The binder covers a mostly helical face of an aryl-sulfate sulfotransferase from Labrys, possibly a single domain of that protein. The face has a hydrophobic middle, a rim of polar and charged side chains, and the chain's N-terminus along one edge. All structures and binding effects here are model predictions, and experiments might show something different.

The target's sequence: MKSKVVKRSIVIAGHKTSVSLEDAFWETLKELAAKRDLTLSDVVAEIDATRAQGNLSSAIRLFVLENVRRG

The starting binder, a 91-residue minibinder: HNNLSPKEKREELLTTLIILFSFAEYEDHGGKDKFEEWLLGPGFLERYFTEKELERAIKKLKKEAKPGDKKANEIIEVLEKALEQVKKANQ

Predicted structure:
Amino acid sequence: MKSKVVKRSIVIAGHKTSVSLEDAFWETLKELAAKRDLTLSDVVAEIDATRAQGNLSSAIRLFVLENVRRG
Amino acid sequence: HNNLSPKEKREELLTTLIILFSFAEYEDHGGKDKFEEWLLGPGFLERYFTEKELERAIKKLKKEAKPGDKKANEIIEVLEKALEQVKKANQ
């Protein structure tokens, strides 16, 4: 069970940043943002601002895991 | 075949995501020992994983991993320690 990690560029608070995520995490993150009527950039900015993890990709993965469980 | 309930679909997705997470964090942290140290740190596991979720992920990874896949086997070892830690926290 492998999925390719893809480097993606996203704008956070006017700054380009890069995240490396598997398609499954990226697509799920987009779905979670849509459910909240937020752009992907909005959700990632919130994750970045409140993260306990030093690595943004890890923070996003944990956010996705936590929020998939909740439904 | 799409007969899964919404709950079952969520469980299947979560199992897949936990496995992918484990491979990614293994790589990001630089191997088994660093991944284990990070994952098993205090106050971490119980927030993100249940016993059932870890059991499903371990079972699926064991089924899919080939003999001699060192990375998969090391991840299984770390996940089994994580399961043990979550079980103790639930006692």

The binder's first helix lays L17 and F21 against the hydrophobic middle, and its second and third helices add contacts alongside. Each step makes one mutation in the parent, the best design so far.

Binder D28, in the first helix, forms a salt bridge with target R61. Can the D28→N variant out-bind the starting design?

Result: Yes, in the prediction it can, and it becomes the parent. N28 hydrogen-bonds to target S58, while binder I19 and K60 lose touch with target M1. Binder E25 already pairs with R61, so a neutral amide may serve better here than a second acid.

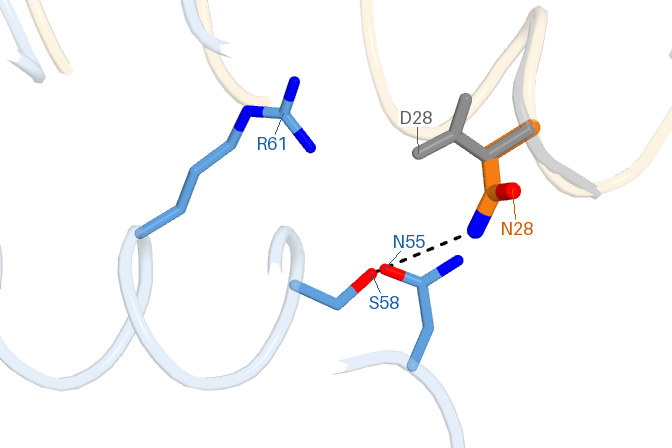
D28→N beside target N55, S58 and R61, with the old side chain in gray, the new one in orange and target residues in blue. The close-ups each come from a single predicted structure, whose polar contacts are dashed; the text goes by what most predictions agree on, which may be fewer bonds.

In the binder's third helix, R47 makes a salt bridge with target E66. What does R47→K do to the interaction?

Result: Nothing notable; the predicted interaction holds, and the parent stays. K47 only grazes target E66 and R69, which suggests the salt bridge contributes little.

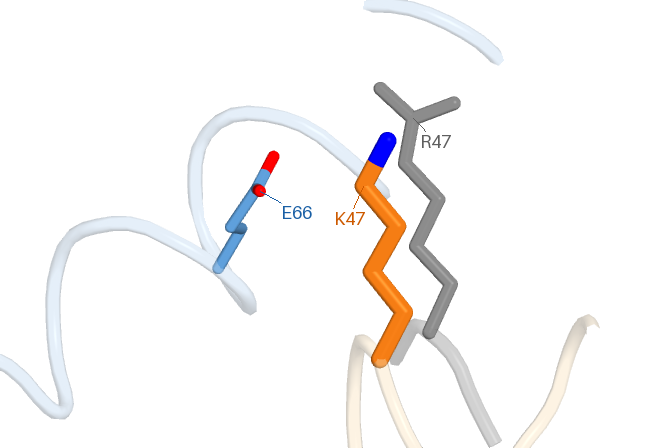
R47→K with target E66.

Is R47→Y, which puts an uncharged ring in place of that same partner of target E66, harmful or helpful to the complex?

Result: Neither; it is computed to be roughly neutral and is not kept. Y47 has a backbone hydrogen bond with target R69 instead of the bridge. Position 47 apparently does not need a positive charge.

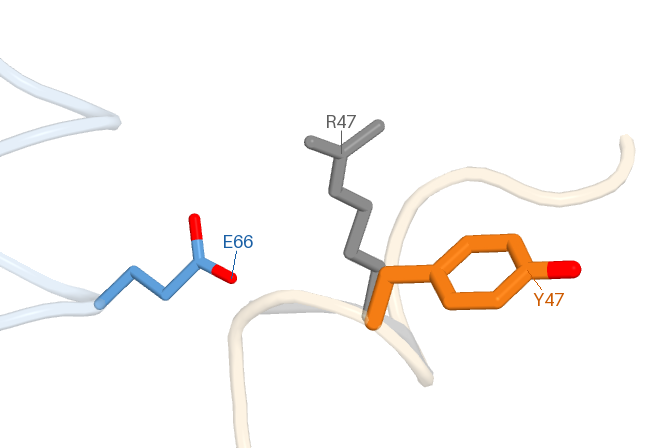
R47→Y and target E66.

Binder L17 rests on target A24 and F25. In which direction, if any, does binding move with L17→R?

Result: Sharply downward in the model, so the leucine stays. R17 hardly reaches target A24, F25 or L65, and binder L14 and F21 lose their contacts with L65 and F25, respectively. A long, charged side chain probably fits this nonpolar patch badly and unsettles its neighbors.

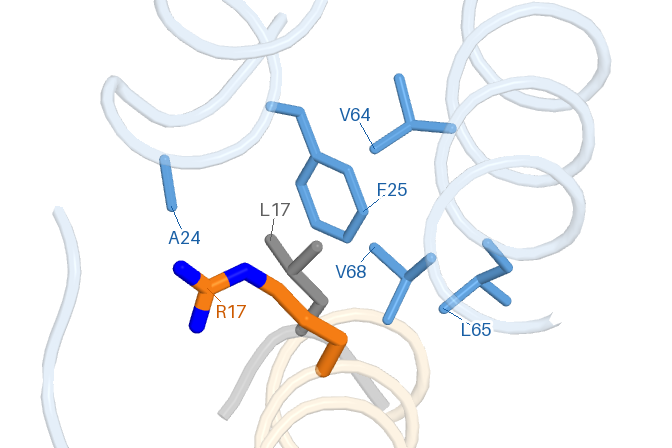
L17→R among target A24, F25, V64, L65 and V68.

One helical turn along, binder L20 lies against target K2, S3 and E22. How does L20→D alter the interaction?

Result: The predicted interaction is enhanced, and this variant becomes the parent. D20 hydrogen-bonds to both the side chain and the backbone of target S3, and touches E22 and F25. Binder L17 gains target V64 and V68, though binder R10, L13 and L14 each give up a contact. A short acid plausibly suits the polar, positively charged start of the target chain.

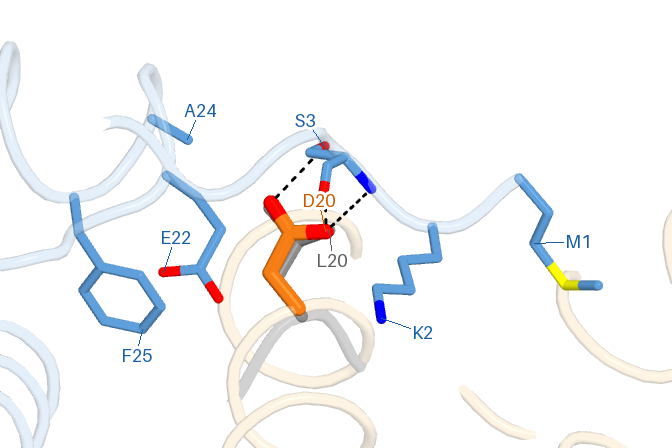
L20→D near target K2, S3, E22 and F25.

Binder L17 now touches target A24, F25, V64 and V68. True or false: would L17→V cost the binder some of its binding?

Result: True, much of the predicted binding is lost, and the mutation is dropped. V17 keeps A24 and F25 but misses both target valines, and binder F21 and E25 lose their hold on target R61. Given the arginine result too, the site seems to need leucine's reach as well as its nonpolar character.

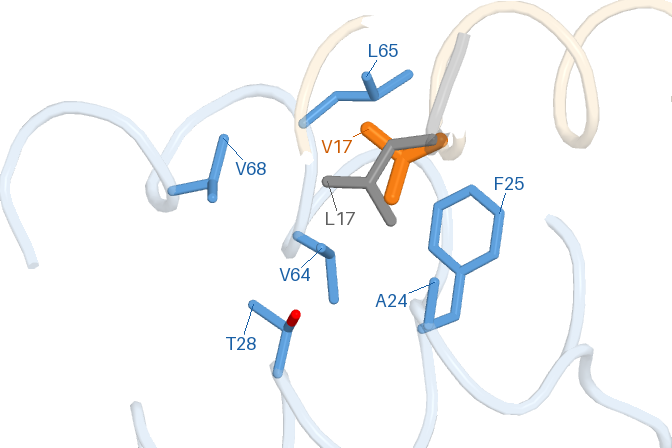
L17→V with target A24, F25, V64 and V68.

Binder E25 hydrogen-bonds to target S58 and forms a salt bridge with R61. Can the E25→K variant out-bind the parent?

Result: No, it falls short in the model and is set aside. K25 finds no lasting partner, and binder N28 loses its hydrogen bonds to target N55 and S58. A new bridge from binder E27 to target K2 does not compensate. A positive charge facing R61 likely breaks up this polar cluster.

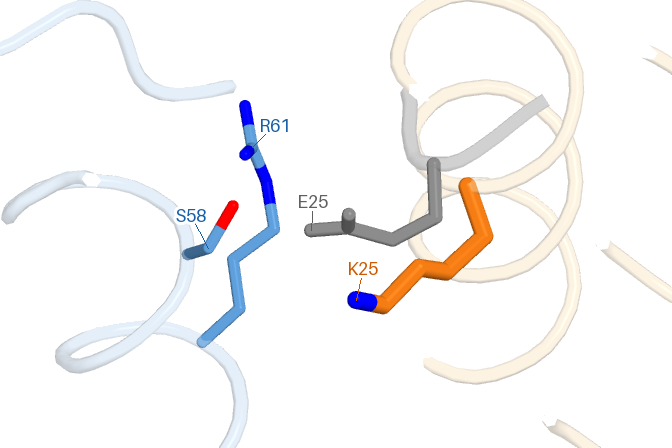
E25→K opposite target S58 and R61.

Binder E64, in the fourth helix, just brushes target M1. What does E64→K do to the interaction?

Result: Little; modelled binding is about the same, and the parent stands. K64 settles against M1, as do binder I19 and K60. The tip of the target chain may be too mobile for these contacts to count for much.

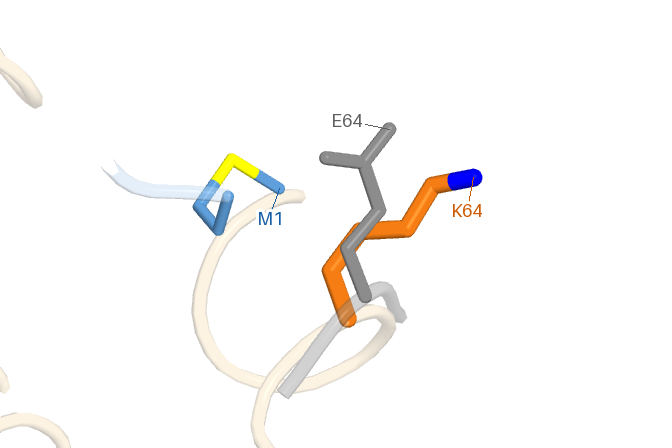
E64→K next to target M1.

Binder D20 holds target S3 through hydrogen bonds and touches E22 and F25. Is D20→M harmful or helpful?

Result: Harmful, by the prediction, so the aspartate remains. M20 leans on target S3 and A24 without the hydrogen bonds. Binder L17 slips off target V64 and V68, although binder R10 and L14 gain contacts. Like the original leucine, methionine is probably too nonpolar for this edge.

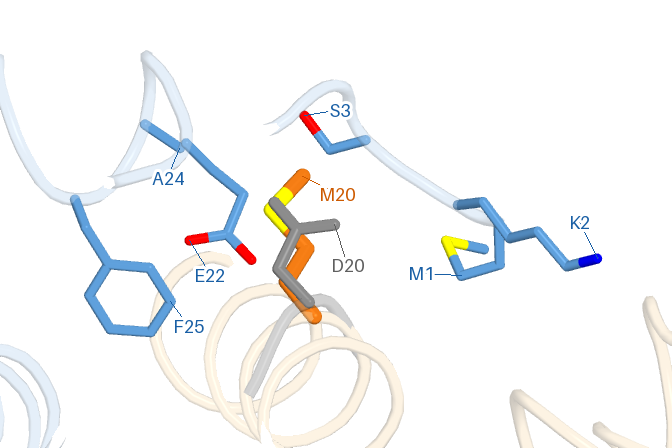
D20→M near target S3, E22, A24 and F25.

Binder K71, in the fifth helix, sits close to the like charge of target K2. Which way, if either, does K71→Y move binding?

Result: There is no clear change in computed binding, and the parent is kept. Y71 makes no stable contact with the target. Binder E27 gains a bridge to K2 and I19 reaches M1, but D20 loses part of its grip on target S3. The effects may cancel, or the repulsion may have been minor.

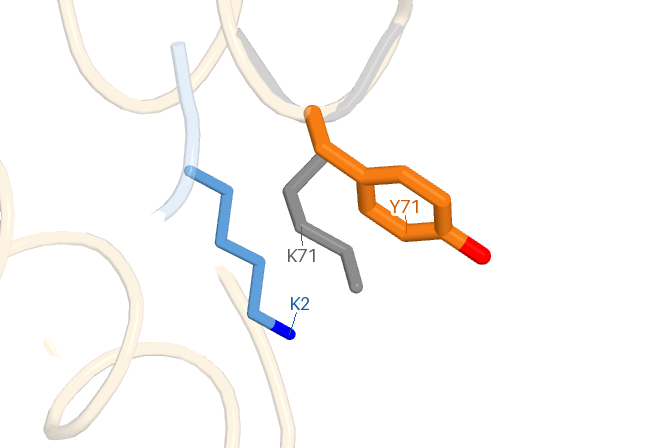
K71→Y with target K2.

The binder's own A24, in its first helix, sits against target R61. How does A24→N alter the interaction?

Result: The modelled interaction is diminished, and the alanine stays. N24 still touches R61 and adds a hydrogen bond to target E22. However, binder F21 loses target F25 and R61, the bridge from binder E25 to R61 breaks, and binder D20 lies close to the like charge of E22. The larger side chain seems to crowd a tight spot.

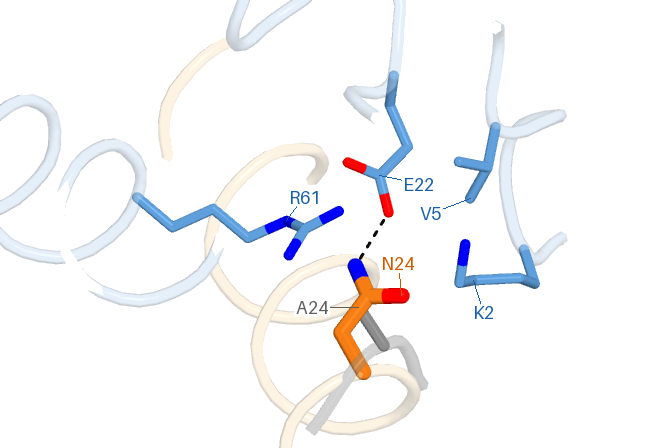
A24→N with target K2, V5, E22 and R61.

Binder E64 still makes only glancing contact with target M1. True or false: would E64→Y cost some binding?

Result: False; predicted binding is retained at about the same level, and the parent is unchanged. Y64 and binder I19 both rest on M1. As with lysine, extra contact here appears to bring no benefit.

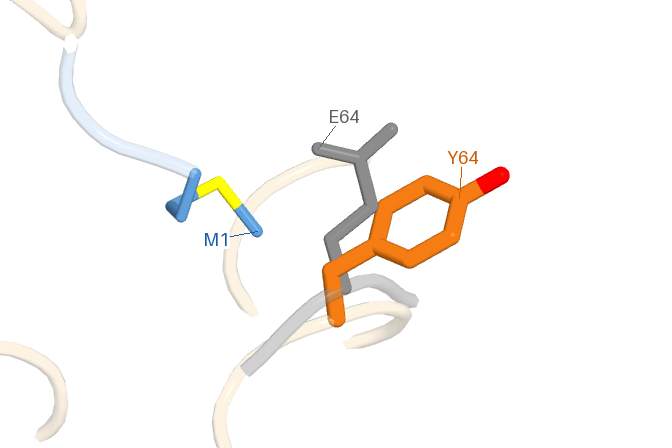
E64→Y beside target M1.

Asparagine has nearly the same shape as binder D20, the hydrogen-bonding partner of target S3. Can the D20→N variant out-bind the parent?

Result: No, it is predicted to fall far short and is discarded. N20 keeps both hydrogen bonds to S3, so those alone cannot explain the preference for aspartate. It loses target F25, and binder L17 loses target V64 and V68. The negative charge may be what matters, perhaps because target K2 and the N-terminus are nearby.

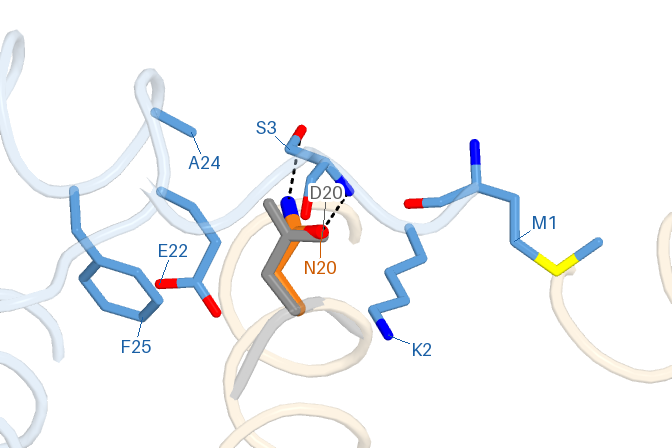
D20→N near target K2, S3, E22 and F25.

Binder Y48, in the third helix, lies on target L62 and E66 and has a backbone hydrogen bond with R69. What does Y48→W do to the interaction?

Result: It loosens the interaction in the model, so the tyrosine stays. W48 keeps only E66. Binder R10 shifts from target R69 to V68, and binder L17 loses target V64. The bulkier ring probably cannot sit where tyrosine does.

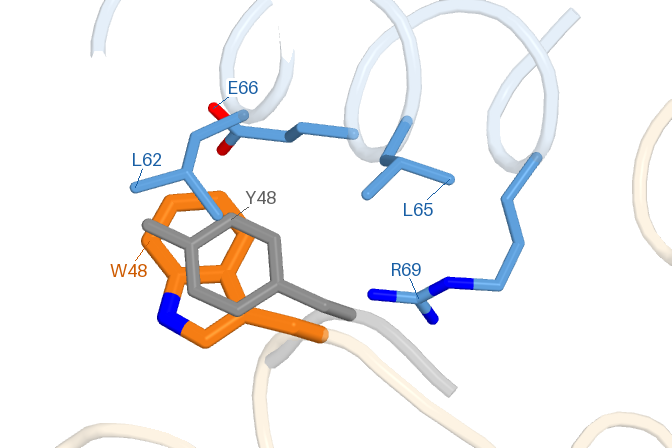
Y48→W against target L62, L65, E66 and R69.

Is D20→R, which reverses the charge of the binder residue touching target S3, E22 and F25, harmful or helpful?

Result: It is predicted to be very harmful and is not carried forward. R20 merely skims those residues and target M1, with no salt bridge to E22, and binder L17 again loses target V64 and V68. This fits the idea that position 20 favors a short, negative side chain.

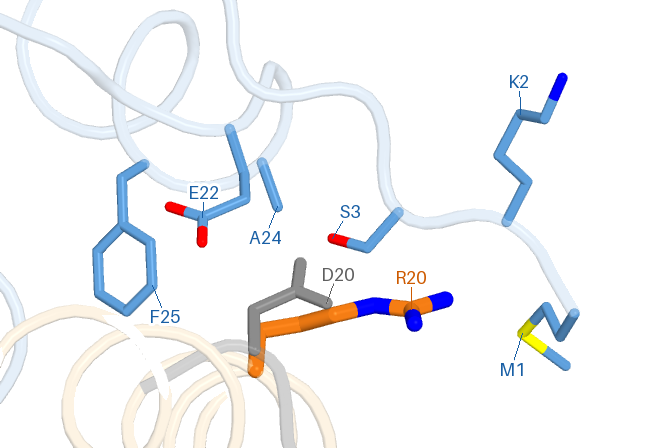
D20→R near target M1, S3, E22 and F25.

Binder F44, in the third helix, rests on target L62. In which direction, if any, does F44→Y shift binding?

Result: Upward: predicted binding improves, and the variant becomes the parent. Y44 itself has no persistent contact with the target. Binder Y48 gains target L65, while binder L14, L17 and D20 lose R69, V68 and F25, respectively. The contacts do not clearly explain the gain, which may come indirectly from how the third helix sits.

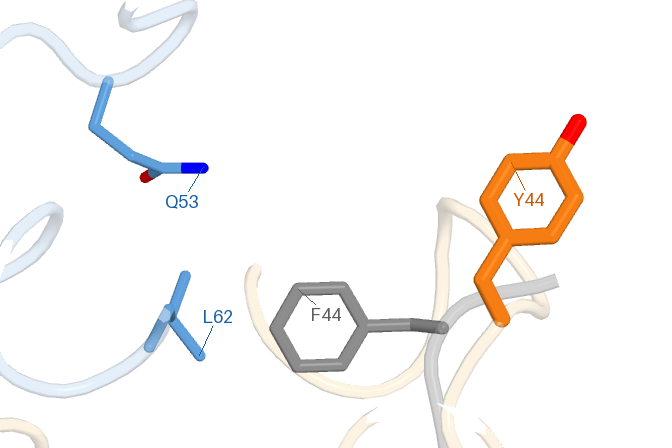
F44→Y with target Q53 and L62.

The best design overall carries D28→N, L20→D and F44→Y. It is predicted to bind far better than the starting design, and its interface is modelled with confidence.

Its sequence: HNNLSPKEKREELLTTLIIDFSFAEYENHGGKDKFEEWLLGPGYLERYFTEKELERAIKKLKKEAKPGDKKANEIIEVLEKALEQVKKANQ

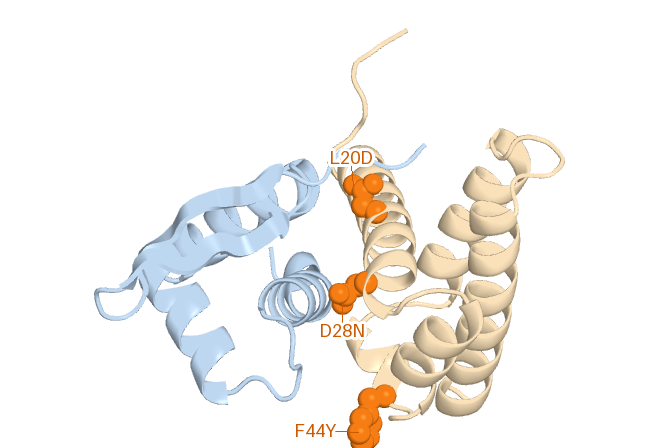
The final complex, with the target in pale blue, the binder in pale orange and the side chains that differ from the start as orange spheres.

What, then, does this target want from a binder? In the hydrophobic middle, the predictions favor leucine at binder position 17, against target A24, F25 and V64, and tyrosine over tryptophan at 48, against L62, L65 and E66. Binder F21 spans target F25, R61, L62 and L65, and binder R10, L14, W38, F49 and E53 add contacts around it, though none of these was varied.

At the rim, the predictions favor aspartate at binder position 20 for target S3, a small alanine at 24 beside R61, glutamate at 25 for S58 and R61, and asparagine at 28 for N55 and S58. Tyrosine is preferred to phenylalanine at 44, for uncertain reasons. Positions 47, 64 and 71 tolerate the replacements tried.

The predictions argue against a charged or shorter side chain at 17, a neutral or positive one at 20, a positive one at 25, and added bulk at 24 or 48. Extra contact with target M1 brings no predicted gain, and a new hydrogen bond can come at the price of neighboring contacts.